Interviewer: The target is a translation elongation factor KOW-like domain-containing protein from Oceanospirillaceae, possibly a single domain of it: MKVTSHVQREQGEWILHTVMVEGCDVPFKFKRKGKYQSLKGARVNMTYYSGQEVVAGMNFEVMKVVRIKRG

The starting nanobody is: QVQLQESGGGLVQAGGSLRLSCAVSGISIDDSPMYWYRQAPGKQRELVAIIFSSTYTPYADSAKGRFTISRDNTKNTVYLQMDNLKPEDTAVYYCNALSHTTDYWGQGTQVTVSS

Backbone model:
């Protein structure tokens, strides 16, 4: 899967990562303790499942990422 | 330098329409989610709409069916079409862009809906 955007933000002890990939409208989200160099333009392999996220009263579909690797 | 500049706000009677624009310079809005927020006096800022893609644009319940977010990548501009406006929509509207580690915000545009 080719990454088209990678946003990361601090939230408490965690870094929240949001990755958009080519050919998929739904954001891929995961939490890690560290910041990454941008994955934009890289190909990745992901293990994920469909879920929902609520932000400020907005509910929307996301993909919850369990594992992500370059390559 | 990255700049987000909102425009298109103003005074409108209830039931009317406005189209907000957010002109972005310094970064490309291609393939990045873009956001509209609003803040009324004495209230917390709330998320109104997101554009993840042309086919995935979630809305707050208060905006569903009345507001439409869109973008024009050739103009590097995001829009919020607001129809059937209500006095409760009175607020300063902000666009927001997230790049890798940085949040970018516009200065806001005032929308005032009179009854």
């Amino acid at each position: 899967m080719k990454v088209t955007s990678h946003v990361q933000r601090e939230q408490g002890e965690w870094i929240l990562h949001t990755v958009m990939v080519e050919g998929c409208d739904v954001p891929f989200k995961f939490k890690r303790k560290g910041k990454y160099q941008s994955l934009k333009g890289a190909r990745v392999n992901m293990t994920y499942y469909s879920g929902q996220e609520v932000v400020a009263g907005m509910n929307f579909e996301v993909m919850k990422v369990v594992r992500i690797k370059r390559g | 330098q990255v700049q987000l500049q909102e425009s298109g706000g103003g005074l409108v009677q209830a039931g009317g329409s406005l189209r907000l624009s957010c002109a972005v310079s310094g970064i490309s809005i291609d393939d990045s989610p873009m956001y509209w927020y609003r803040q009324a006096p004495g209230k917390q800022r709330e998320l109104v709409a997101i554009i993840f893609s042309s086919t995935y644009t979630p809305y707050a319940d208060s905006a569903k069916g009345r507001f439409t977010i869109s973008r024009d990548n050739t103009k590097n501009t995001v829009y919020l079409q607001m129809d059937n406006l209500k006095p409760e929509d009175t607020a300063v509207y902000y666009c927001n862009a997230l790049s890798h580690t940085t949040d970018y915000w516009g200065q806001g545009t005032q929308v005032t809906v009179s009854s």

Designer: However plausible they look, the structures and binding effects here are computed, not measured.

Interviewer: Numbering each chain sequentially, is F52L in the binder's CDR2 a good or bad idea for binding?

Designer: A bad idea; predicted binding drops sharply. F52 rests against the target's M20, P27 and F60, and with leucine no reliable complex emerges. Leucine is still hydrophobic, so this patch seems to need the ring's size and flat shape too. The starting design remains the parent.

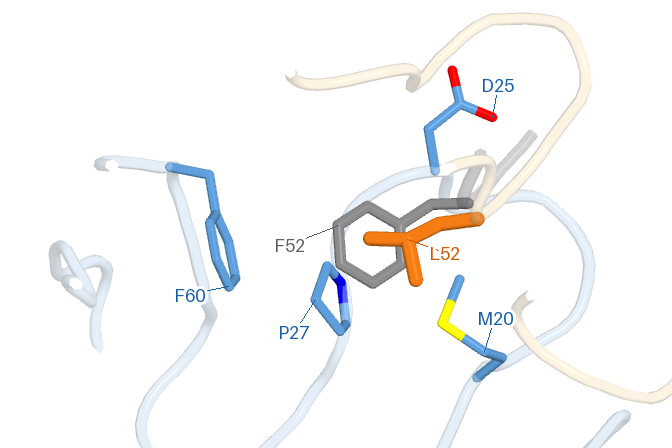
F52L overlaid on the parent's pose, with the old side chain gray, the new one orange, and target M20, D25, P27 and F60 blue. Each close-up shows one of several predicted models, with close polar atoms joined by dashes; some don't hold up in repeat predictions, and the text doesn't count them.

Interviewer: How would P33S in CDR1, together with H100G in CDR3, change the interaction?

Designer: They are predicted to strengthen it, and this design becomes the parent. Serine gives up proline's contact with target M20 and only grazes V7. Glycine sheds histidine's contacts with target H6, Y36 and S38 but keeps the backbone hydrogen bond to Q8. Elsewhere, binder D31 loses its backbone bond to target S5 and meets K40, while binder N96 and L98 gain target R9 and Q8, respectively. The loops may settle better, but neither substitution can be credited alone.

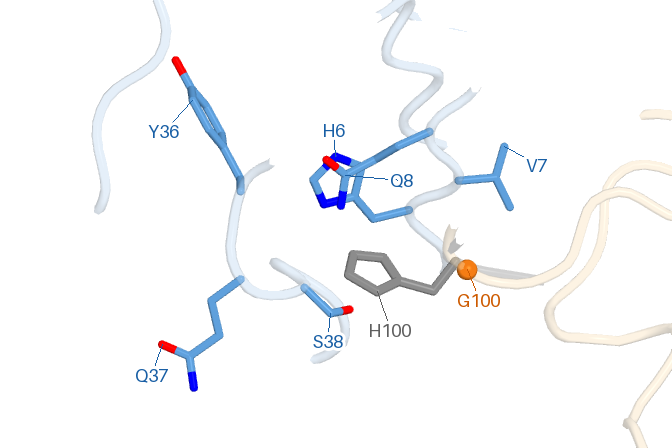
H100G with target H6, V7, Q8, Y36, Q37 and S38.

Interviewer: Is T55N in CDR2 worth pursuing?

Designer: Yes, it is expected to bind better and is carried forward. Threonine's hydrogen bond to target D25 goes, and asparagine finds no lasting partner. However, binder S54 now lies against D25 and bonds to its backbone, and binder D31 regains target S5. The benefit is probably indirect, through the shape of the loop.

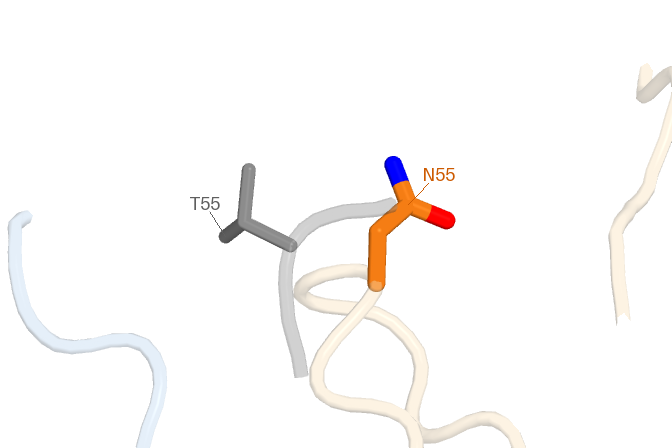
T55N with the old binder overlaid on the new pose and no target residue near enough to draw.

Interviewer: With S54H in CDR2 and G100E in CDR3, which way does binding move?

Designer: Steeply downward in the prediction. Histidine leaves target D25 for T4, M20, V21 and C24, and binder D31 loses its bond to target S5. Glutamate retains the backbone bond to target Q8. Losing the serine's interaction or glycine's flexibility could be responsible, but this design cannot separate them.

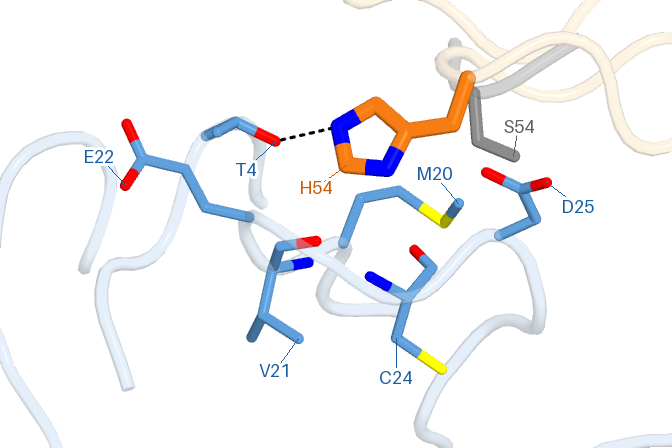
S54H with target T4, M20, V21, E22, C24 and D25.

Interviewer: Compare Y35R in CDR1 with the parent: which binds more tightly?

Designer: The parent, as modelled. Tyrosine leans on target R9, whereas arginine puts a positive charge near target K29. The binder also loses the links from D31, N96 and T101 to target S5, R9 and Q8, respectively. Repulsion between like charges plausibly unsettles this region.

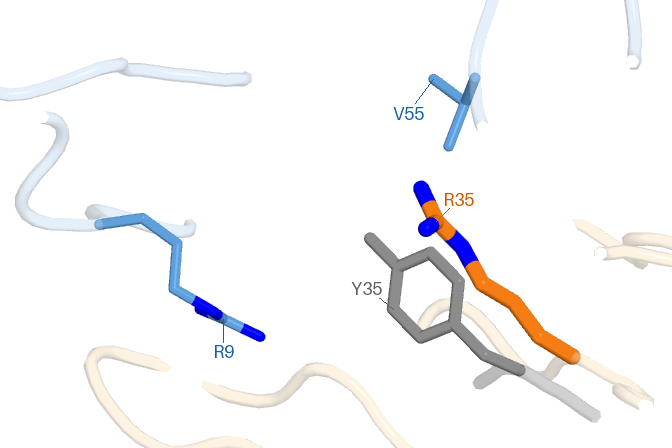
Y35R with target R9 and V55.

Interviewer: S54L in CDR2: good idea or bad?

Designer: Bad; computed binding falls. Leucine has no hydroxyl to replace serine's bond to the backbone of target D25, and makes no persistent contact. Binder S53 picks up D25 instead, apparently without compensating, and binder D31 loses its bond to target S5.

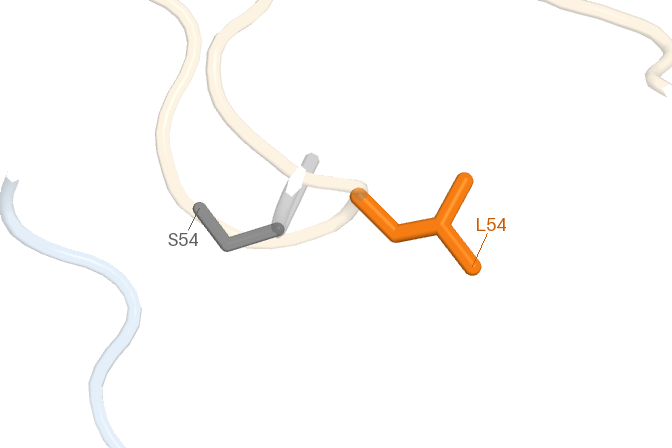
S54L with the old binder overlaid on the new pose and no target residue within drawing range.

Interviewer: How would S99G in CDR3 affect the interaction?

Designer: It would weaken it, according to the prediction. Serine only brushes target V7, and glycine adds a backbone hydrogen bond to target R9. But binder Y35 and N96 both lose R9, and binder D31 loses its bond to target S5. Serine may help hold the loop in a shape that serves those other contacts.

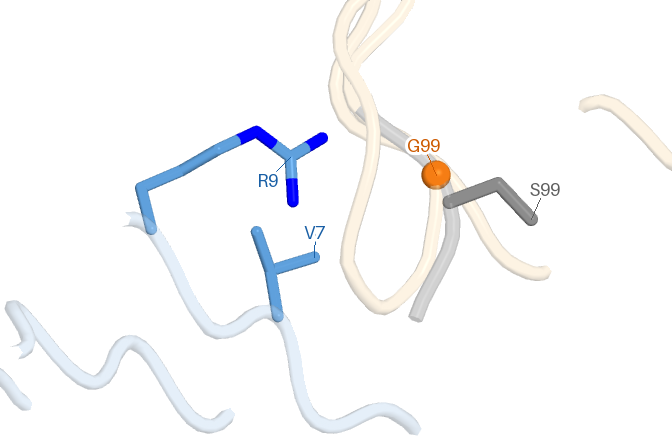
S99G with target V7 and R9.

Interviewer: Is the F52W design worth pursuing?

Designer: No, it is predicted to bind worse. Tryptophan keeps this CDR2 position's contacts with target M20, P27 and F60 and extends to T18 and K29, while binder D31 loses its bond to target S5. The larger ring may shift the binder slightly. Taken with leucine, this suggests that phenylalanine's fit matters more than added surface.

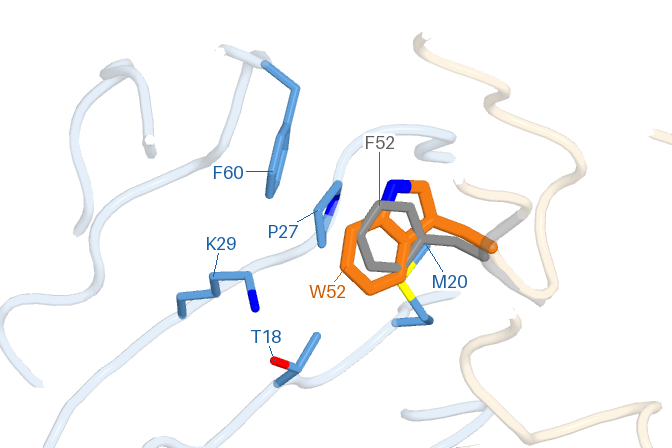
F52W with target T18, M20, P27, K29 and F60.

Interviewer: For D103W in CDR3, what is the direction of any change?

Designer: Downward: predicted binding deteriorates greatly. Aspartate forms a salt bridge with target R9, and the tryptophan design has no dependable placement on the target. Removing the negative charge is a likely cause, though the extra bulk could contribute.

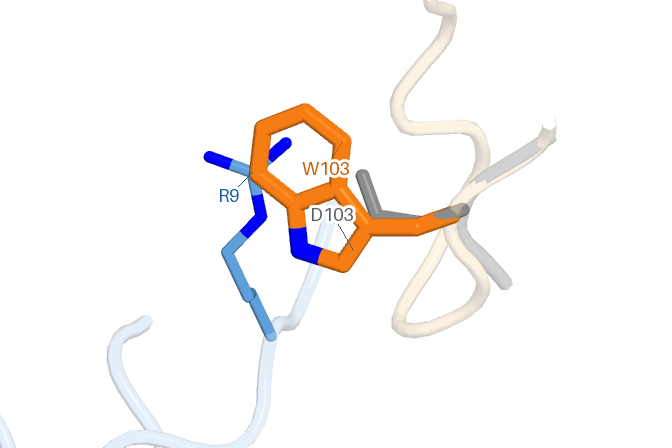
D103W overlaid on the parent's pose, with target R9.

Interviewer: Which binds more tightly, Y56D in CDR2 or the parent?

Designer: The parent, by a wide computed margin. Tyrosine lies against target D25, P27 and F60 and hydrogen bonds to the backbone of E61. With aspartate, the binding arrangement becomes uncertain. A short acid probably cannot span that surface, and it may repel target D25.

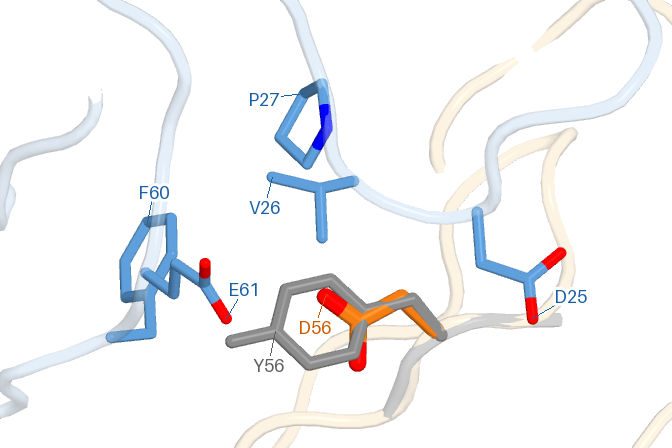
Y56D overlaid on the parent's pose, with target D25, V26, P27, F60 and E61.

Interviewer: Is pairing D31Q in CDR1 with D103Y in CDR3 a good or bad idea?

Designer: Bad; expected binding falls a long way, and no convincing complex forms. In the parent, D31 makes a salt bridge with target K40 and a backbone bond to S5, while D103 pairs with target R9. Both replacements are neutral, so lost charge pairing is a reasonable explanation, but their separate costs are unknown.

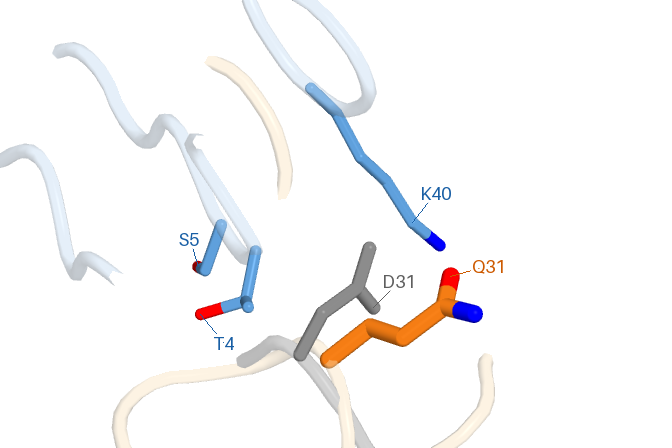
D31Q overlaid on the parent's pose, with target T4, S5 and K40.

Interviewer: How would I50F in CDR2 change the interaction?

Designer: It likely wouldn't; predicted binding is about the same, so the parent stays. Isoleucine touches target M58 and F60, and phenylalanine adds V55. Binder L47 also reaches target A56, and binder F52 reaches target T18 and K29. This hydrophobic patch appears to accept the larger residue without rewarding it.

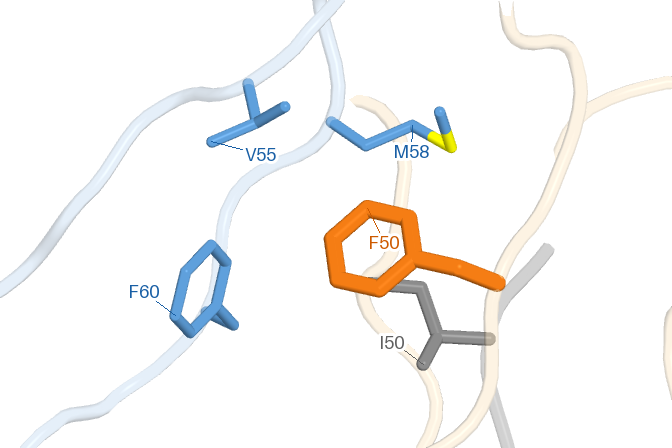
I50F with target V55, M58 and F60.

Interviewer: Is S54Y worth pursuing for binding?

Designer: No, its modelled binding is weaker. Tyrosine loses serine's hold on target D25 and settles on nothing else. Binder S53 takes up D25, while binder D31 and Y35 lose target S5 and R9, respectively. Every larger residue tried at this CDR2 position forfeits its bond to the D25 backbone, which suggests that a small hydrogen bond donor suits it.

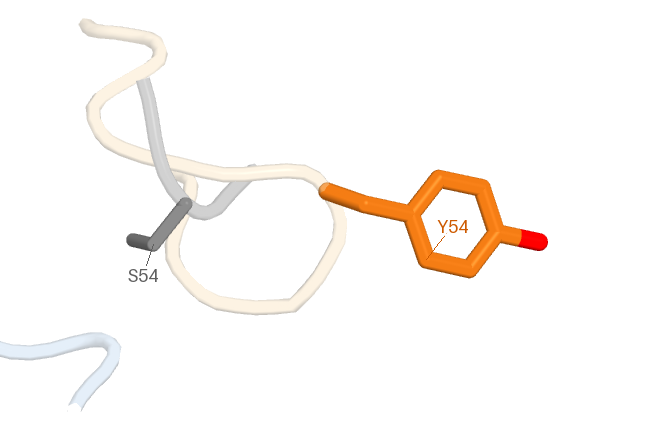
S54Y with the old binder overlaid on the new pose and no target residue close enough to show.

Interviewer: For Y56R, which way does binding go?

Designer: Far downward, as computed, with no trustworthy bound arrangement. Arginine might seem suited to the target's acidic D25 and E61, but tyrosine bonds to the backbone of E61 and also covers P27 and F60. Since both charges fare poorly at this CDR2 position, the ring and its hydroxyl are probably what count.

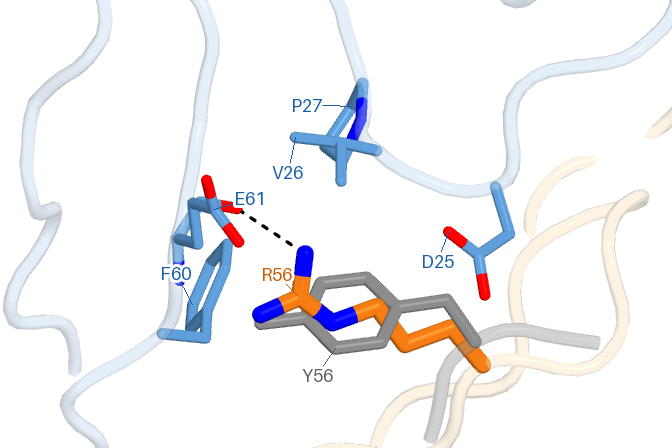
Y56R overlaid on the parent's pose, with target D25, V26, P27, F60 and E61.

Interviewer: Compare Y59F in CDR2 with the parent: which binds more tightly?

Designer: Neither; they look equivalent in the prediction, and the parent is kept. Both rings only skim target M58, so the hydroxyl seems to contribute little here.

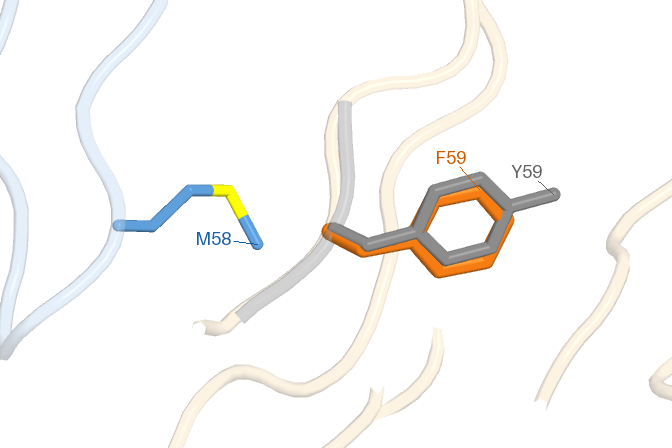
Y59F with target M58.

Interviewer: And Y59M: good idea or bad?

Designer: Good; predicted affinity rises, and this design becomes the parent. Methionine, like tyrosine, hardly reaches target M58, although binder L98 in CDR3 regains contact with target Q8. A flexible side chain might let the binder settle differently than either ring does, but the local contacts do not explain the gain.

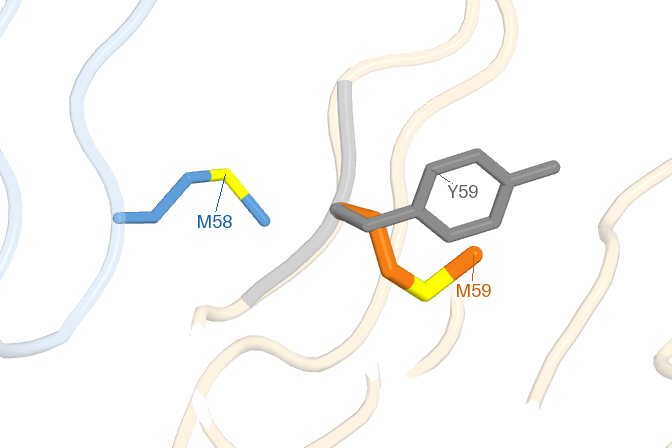
Y59M with target M58.

Interviewer: Which design comes out best overall?

Designer: The one carrying P33S, T55N, Y59M and H100G. It has a confidently modelled interface and is predicted to bind far better than the start: QVQLQESGGGLVQAGGSLRLSCAVSGISIDDSSMYWYRQAPGKQRELVAIIFSSNYTPMADSAKGRFTISRDNTKNTVYLQMDNLKPEDTAVYYCNALSGTTDYWGQGTQVTVSS

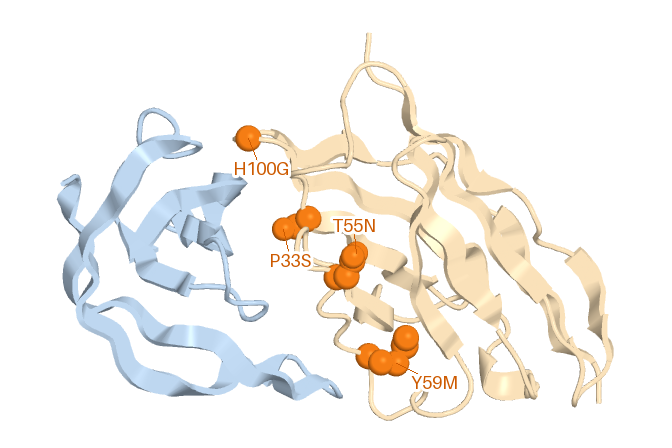
The whole final complex, with the target pale blue, the binder pale orange and the side chains that differ from the start as orange spheres.

Interviewer: What does this target want from a binder?

Designer: The predictions favor a fitted hydrophobic face. Binder F52 and Y56 together cover target M20, P27 and F60, with Y56 also bonding to the backbone of target E61. Binder L47, I50 and P58 extend that face across target V55, M58 and F60, and position 50 tolerates phenylalanine.

They also favor polar partners around that face. Binder D103 and D31 supply acids for target R9 and K40, and binder Y35, N96 and L98 gather around R9. The target's backbone offers further hydrogen bonds: at D25 for binder S54, at Q8 for binder G100 and at G57 for the framework's D61. The binder's N55, M59 and the pairing of S33 with G100 are preferred despite little direct side-chain contact, perhaps because they help the loops sit well.

On the binder, the predictions argue against resizing F52, charging position 56, enlarging S54, replacing D103 with a neutral aromatic, or introducing arginine at 35 or glycine at 99. They favor preserving the aromatic fit and the partners of target R9 over simply touching more of the target.